# Minibinder changes against a PglD N-terminal domain-containing protein

The target was a PglD N-terminal domain-containing protein from an Actinomycetes bacterium. Its site comprised a strand edge, the loop leading into it and part of a nearby helix. All structures and binding effects described here were computed, and none were measured.

Target sequence: MAPQPIVIVGAGGMGREVLQLVRDIENHSAGSWEFAGFLDEVIPAPNLMASVNAHYVGRPSDTTCLNDLPSNCAFAVAVGSGIDRSVNFDLLGSAGLEPATLIHPTAVVGSVVTMEPGQTVCAGTVITTNVRLGVGTQINMLCTVAHDVVVGSFVTLSPGAIISGSVTIGSFATIGSNASVIPGVTLGEGCTVGAGAAVIRDVEPGTTVVGVPAHPISGR

Starting binder, 66 residues: MRRFLIFVNHEGRFFINNVEVPDSDEPTDEQIEEALEQIRKQLKEEYGVDEIDEKNVKIQPQAIQQ

The two are predicted to dock like this:
């Protein structure tokens, strides 16, 4: 079958990383994707686009631009904010584009894993068994997602995050680089876990925790 | 060892299982069917889906040690 066209929303550094992810997939086993350019509200620097041999299509908010894409075009949203990802999922979905699921060839995915649409699973990540991932969740490099973990929608796991067994992560949560979470903890919707934090207790929705052991900081 | 991911796409949702084989081997039909049967059971029990359309099944090798 012919490769599916794919556009990447976000032409910054993360966008170039997702383009590399698409290229790594195709270099490992060709035939899935054909990169069709970047979408971004901000016109990207031409030299950066040239450096990755890529072109800018237009703004994701521009319906004329989106209507010119192939009818079977997929999209990936390369922005770290879960809220911003969800906005772009809505924009492109309303235009008829399908969210892509991108799993790096070096990621290890175990048995009985269920992924809602639009996952990004980056290099070196290990997902073990009986794991569920909600819509538009982004799992960066070298993460661990252990057995029986449930991850909500539009969650961001930053590089090196370690999620132990039976953890529940609410939608829109952000887990910082090299943070660790012990088994059985619930991370509330929209919470933020600071980089390097060691979470040993449930985290309330909308709160930020930091440190070893992690503790709430001012109610932001 | 080589790992092959077995994907079932049901209405945009992916159900994933895997098969591991020695480095120069491919999965057998029996290994693939066992992995699919686990997914069929999950689909039936959790989503009330009785059958999988074979067109929605993909098998993908994973990169492992070179």
């Amino acid at each position: 079958m012919a490769p599916q066209p794919i556009v990447i929303v976000g032409a910054g550094g993360m966008g170039r990383e997702v383009l590399q992810l698409v290229r790594d997939i195709e270099n490992h086993s060709a035939g899935s994707w054909e990169f069709a350019g970047f979408l971004d509200e901000v016109i990207p620097a031409p030299n950066l686009m040239a450096s990755v041999n890529a072109h800018y299509v237009g703004r994701p908010s521009d319906t004329t631009c989106l209507n010119d894409l192939p009818s079977n075009c997929a999209f990936a949203v390369a922005v770290g904010s879960g809220i911003d990802r969800s906005v772009n999922f809505d924009l492109l979905g309303s235009a008829g584009l399908e969210p892509a699921t991108l799993i790096h060839p070096t990621a290890v995915v175990g048995s009985v894993v269920t992924m809602e649409p639009g996952q990004t699973v980056c290099a070196g990540t290990v997902i073990t068994t009986n794991v569920r991932l909600g819509v538009g969740t982004q799992i960066n490099m070298l993460c661990t997602v252990a057995h029986d973990v449930v991850v909500g929608s539009f969650v961001t796991l930053s590089p090196g995050a370690i999620i132990s067994g039976s953890v529940t992560i609410g939608s829109f949560a952000t887990i910082g680089s090299n943070a660790s979470v012990i088994p059985g903890v619930t991370l509330g919707e929209g919470c933020t876990v600071g980089a390097g934090a060691a979470v040993i207790r449930d985290v309330e929705p909308g709160t930020t925790v930091v440190g070893v052991p992690a503790h709430p900081i001012s109610g932001r | 060892m080589r790992r092959f991911l077995i994907f079932v796409n049901h209405e945009g949702r992916f159900f994933i299982n895997n098969v591991e084989v020695p480095d120069s081997d491919e999965p057998t039909d029996e290994q693939i069917e066992e992995a699919l049967e686990q997914i069929r059971k999950q689909l039936k029990e959790e989503y009330g889906v009785d059958e999988i359309d074979e067109k929605n099944v993909k098998i993908q090798p994973q990169a492992i040690q070179q």

The binder's second strand paired with target residues 112–115, while its C-terminal loop lay by target His28 and Pro105. Each step was made on, and compared with, the best design so far, called the parent. Changed residues always belong to the binder.

## The salt bridges and C-terminal loop

Step 1 put glutamine in place of Arg13 and tyrosine in place of Glu46, and predicted affinity was lower. Arg13, on the second strand, had formed a salt bridge with target Glu116, and Glu46, on the helix, another with target Arg132. The variant could not be placed reliably, perhaps because both charge pairs were gone.

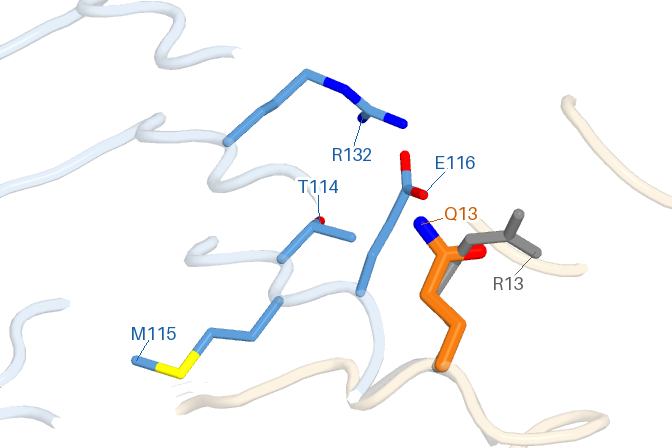
Glutamine in place of Arg13 near target Thr114 and Glu116, with the old side chain gray, the new one orange and target residues blue. Each close-up shows one of several predicted models, with close polar atoms joined by dashes; the text counts only contacts that most of the models share.

With methionine in place of Gln62 and proline in place of Ile64, step 2 came out ahead in the prediction and became the parent. Gln62 had hydrogen-bonded to the backbone of target Ala107. Met62 instead rested its nonpolar side chain on target Pro105 and bonded through its backbone to target His28. Position 64 had no lasting contact either way, though proline may have stiffened the loop. New contacts with target Ile103 and Ser29 also appeared.

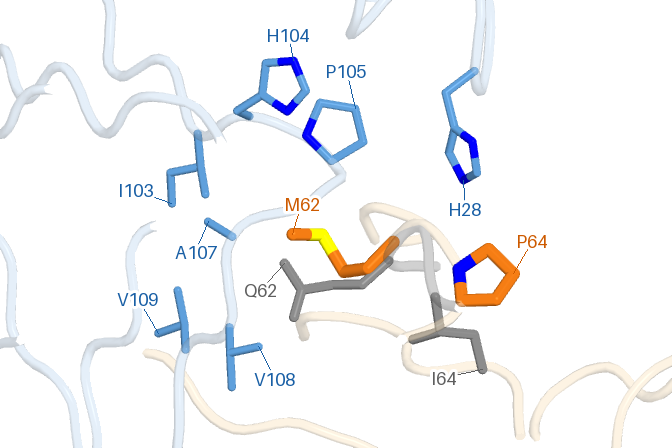
Methionine in place of Gln62 and proline in place of Ile64, with target His28, Pro105 and Ala107.

## The second strand and its flanks

Step 3 introduced lysine in place of Glu11, glutamine in place of Asn17 and alanine in place of Asn18. It fell behind in the prediction. Gln17 hydrogen-bonded to target Ser111, which Asn17 had only leaned against. Ala18 traded a bond to the backbone of target Val109 for packing on target Gly110 and a backbone bond to Ser111. Loop position 11 stayed clear of the target, and the contacts did not explain the decline.

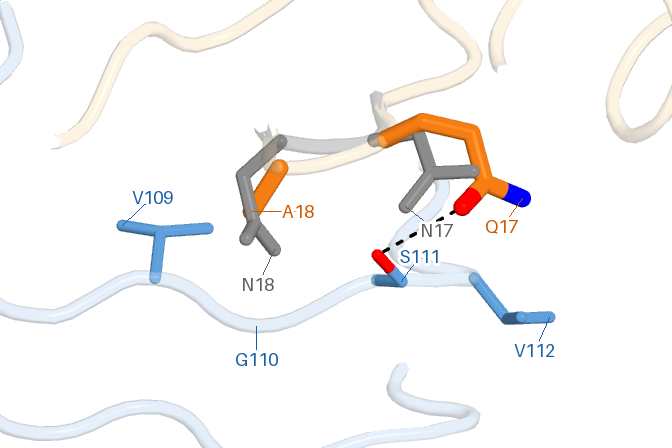
Glutamine in place of Asn17 and alanine in place of Asn18, beside target residues 109–112.

Predicted affinity was much lower in step 4, with phenylalanine in place of Gly12 and leucine in place of Met62. Leu62 kept methionine's contacts and Phe12 only grazed the target, while binder Ala63 lost its packing on target Thr106. Glycine allows backbone angles that other residues resist, so its loop may have been strained.

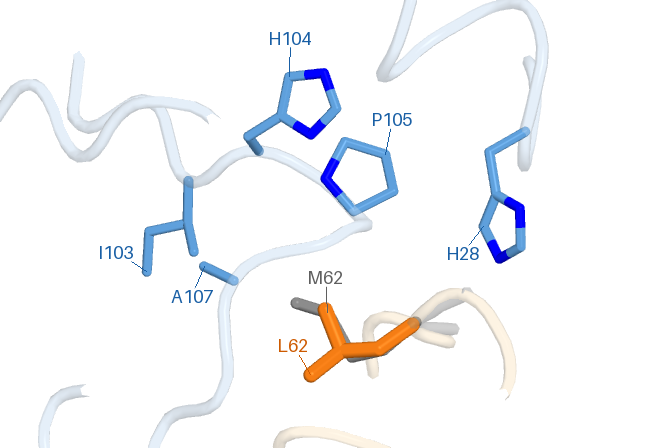
Leucine in place of Met62, with target His28 and Pro105.

Step 5, glutamine in place of Arg13 and phenylalanine in place of Glu46, gave lower predicted affinity. Gln13 still lay against target Thr114 and Glu116, and Phe46 merely brushed target Arg132. As in step 1, both salt bridges disappeared, suggesting that at least one mattered.

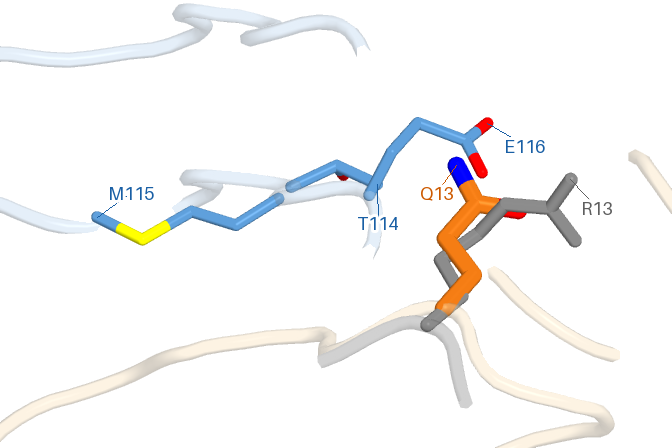
Glutamine in place of Arg13, beside target Thr114, Met115 and Glu116.

Step 6 combined leucine in place of Phe15, glutamine in place of Asn17 and alanine in place of Asn18. Predicted affinity was higher, and this became the parent. Leu15 covered target Thr114 as phenylalanine had. Gln17 and Ala18 repeated their step 3 contacts, and binder Arg3 again gained a bond to the backbone of target Val109. The opposite outcomes suggested that leucine helped here, that Lys11 had hurt there, or both.

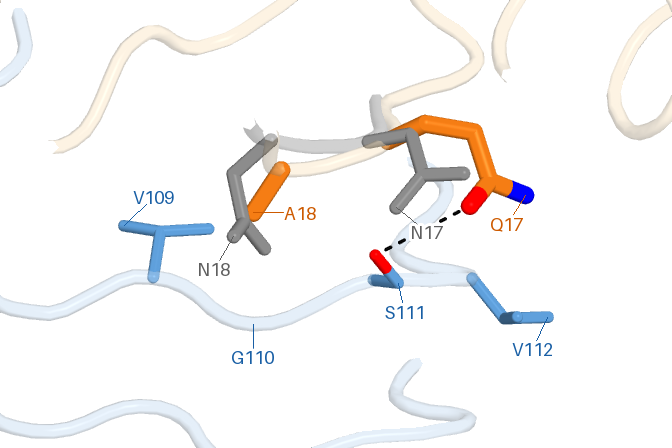
Glutamine in place of Asn17 and alanine in place of Asn18, with target Gly110 and Ser111.

Proline in place of Arg3 and leucine in place of Gln17 left step 7 far behind in the prediction. Pro3, on the first strand, lost the bond to target Val109, and Leu17 touched target Ser111 without bonding to it. Neither new side chain could donate a hydrogen bond, a likely drawback beside this polar loop. Binder Ala18 also lost both its contacts.

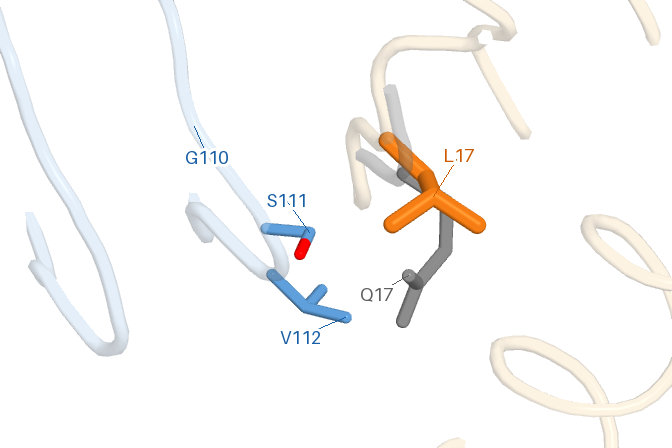
Leucine in place of Gln17, beside target Gly110, Ser111 and Val112.

Step 8 carried tyrosine in place of Phe14, isoleucine in place of Leu15 and isoleucine in place of Val57, and came out behind in the prediction. Position 14 still packed against target Thr101 and paired with the backbone of target Met115, and position 15 stayed on target Thr114. Position 57, on the third strand, remained off the interface. These unchanged contacts offered no explanation.

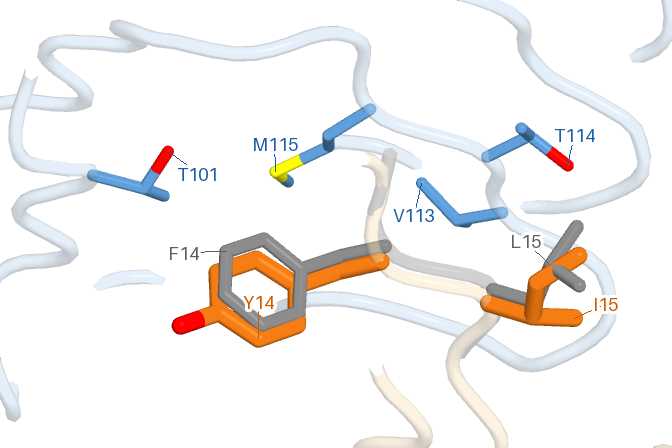
Tyrosine in place of Phe14 and isoleucine in place of Leu15, with target Thr101, Thr114 and Met115.

For step 9, glutamate in place of Leu15 and isoleucine in place of Met62, predicted affinity was far lower. No dependable binding pose emerged. Glutamate may have been repelled by target Glu116, or isoleucine, branched close to the backbone, may have fitted poorly against target Pro105.

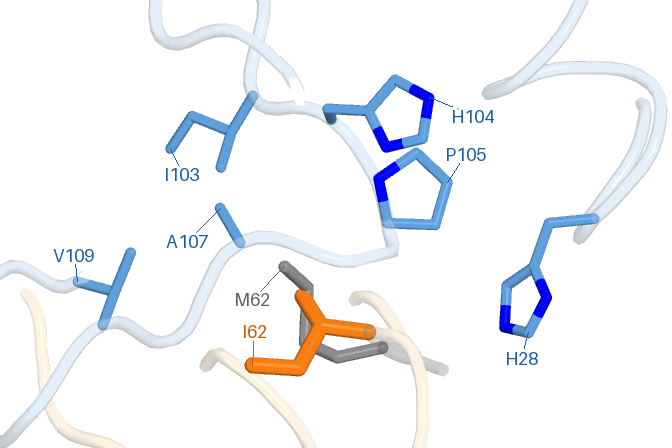
Isoleucine in place of Met62, overlaid on the parent's pose near target His28 and Pro105.

Step 10 put tryptophan in place of Phe14 and aspartate in place of Asn56. It came out ahead in the prediction and was carried forward. Trp14 retained the contacts with target Thr101 and Met115, and loop position 56 had no persistent contact before or after. The broader ring may have covered Thr101 better, although its effect was not isolated.

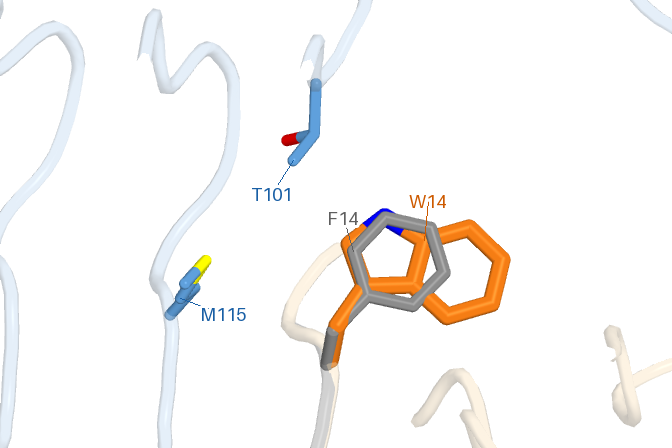
Tryptophan in place of Phe14, with target Thr101 and Met115.

## The outer strands and loops

Methionine in place of Phe7 and leucine in place of Gln60 gave step 11 higher predicted affinity, making it the parent. On the first strand, Met7 only skimmed target Ile103, where phenylalanine had packed. On the third, Leu60 gave up a hydrogen bond to that residue's backbone. Binder Leu5 and Pro61 each lost a contact too, so the contacts did not account for the gain.

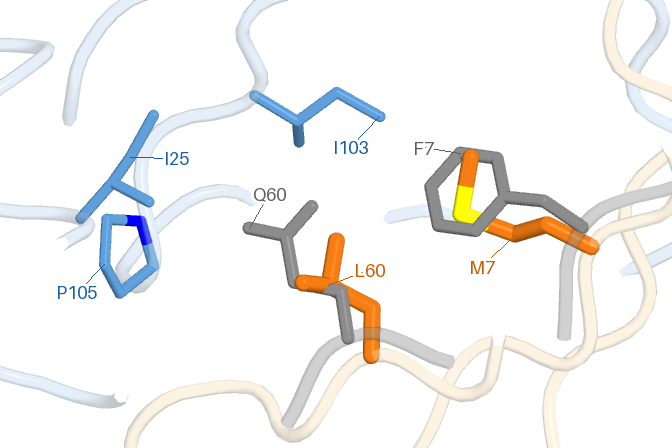
Methionine in place of Phe7 and leucine in place of Gln60, near target Ile25, Ile103 and Pro105.

Step 12, with glutamine in place of Ala63 and asparagine in place of Pro64, was about level in the prediction, and the parent stayed. Gln63 added packing on target His28 while keeping alanine's contacts with target Pro105 and Thr106, including the backbone bond to Pro105. Position 64 still made no regular contact.

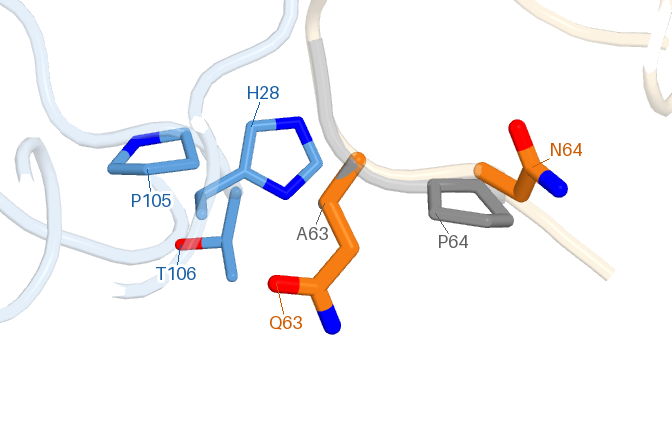
Glutamine in place of Ala63 and asparagine in place of Pro64, with target His28, Pro105 and Thr106.

In step 13, lysine in place of Glu11 and alanine in place of Glu30 left predicted affinity essentially unchanged, and neither was kept. Position 11 only brushed target Pro117 with either charge, and helix position 30 stayed away from the target. This weakened the case against Lys11 in step 3.

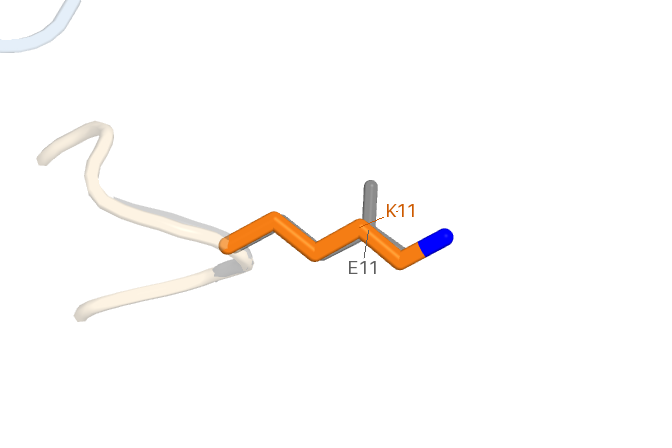
Lysine in place of Glu11, with no target residue close enough to draw.

## Along the target's strand edge

Step 14 had tyrosine in place of Leu15 and arginine in place of Lys58, and its predicted affinity was lower. Tyr15 still sat on target Thr114, while Arg58, on the third strand, lost lysine's faint contact with target Ser32. Together with step 6, this hinted that leucine suited position 15 better than a ring.

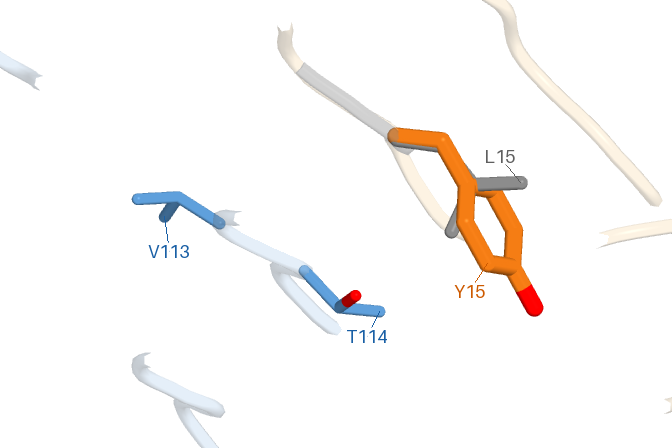
Tyrosine in place of Leu15, beside target Val113 and Thr114.

Tyrosine in place of Ile16 and arginine in place of Ala18 put step 15 far behind in the prediction. Ile16 had nestled among target Val109, Val113 and Met115 while pairing with the target strand, and Ala18 had sat against target Gly110. The variant's position was uncertain, plausibly because one or both larger side chains lacked room.

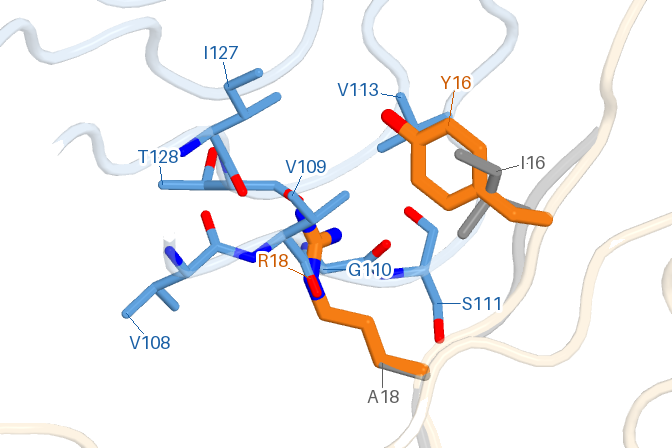
Tyrosine in place of Ile16 and arginine in place of Ala18, overlaid on the parent's pose near target Val109, Gly110 and Val113.

With glutamate in place of Gln17 and alanine in place of Tyr47, step 16 came out behind in the prediction. Glu17 bonded to the backbone of target Val112 rather than to target Ser111, and binder Ala18 lost its own bond to Ser111. On the helix, Ala47 gave up tyrosine's light contacts with target Thr114, Glu116 and Arg132. Either loss could have contributed.

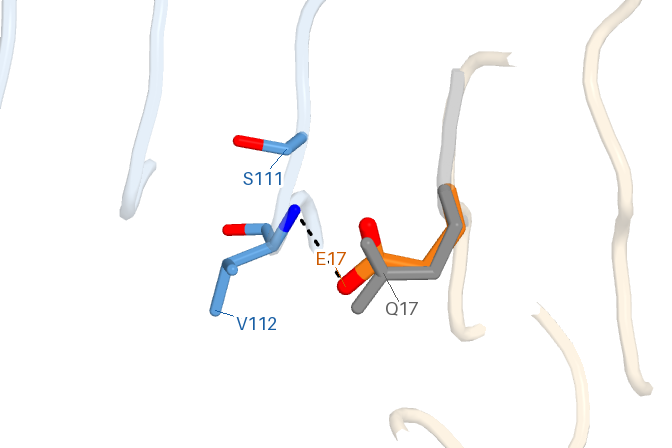
Glutamate in place of Gln17, with target Ser111 and Val112.

## The interface as a whole

The best design came from step 11 and also retained the changes of steps 2, 6 and 10. Its interface was modelled confidently, and its predicted affinity was far higher than the starting binder's.

Final sequence: MRRFLIMVNHEGRWLIQAVEVPDSDEPTDEQIEEALEQIRKQLKEEYGVDEIDEKDVKILPMAPQQ

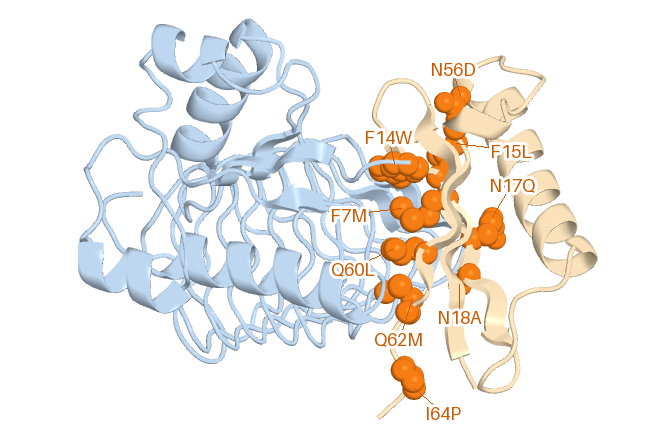
The final complex, with the target pale blue, the binder pale orange and side chains differing from the start as orange spheres.

The predictions favored a binder strand paired with target residues 112–115, carrying tryptophan at 14 over target Thr101, leucine at 15 over target Thr114 and isoleucine at 16 in the hydrophobic patch. Around it they favored binder Arg13 and Glu46 for salt bridges, Arg3 and Gln17 for hydrogen bonds to the target loop, a small residue at 18 and methionine at 62 against target Pro105.

They disfavored designs that removed both salt bridges, enlarged binder positions 16 and 18, replaced Gly12 or Met62, put charge at 15, or lost the bonds to target Ser111. Because changes always came in groups, each single-position preference remained an inference.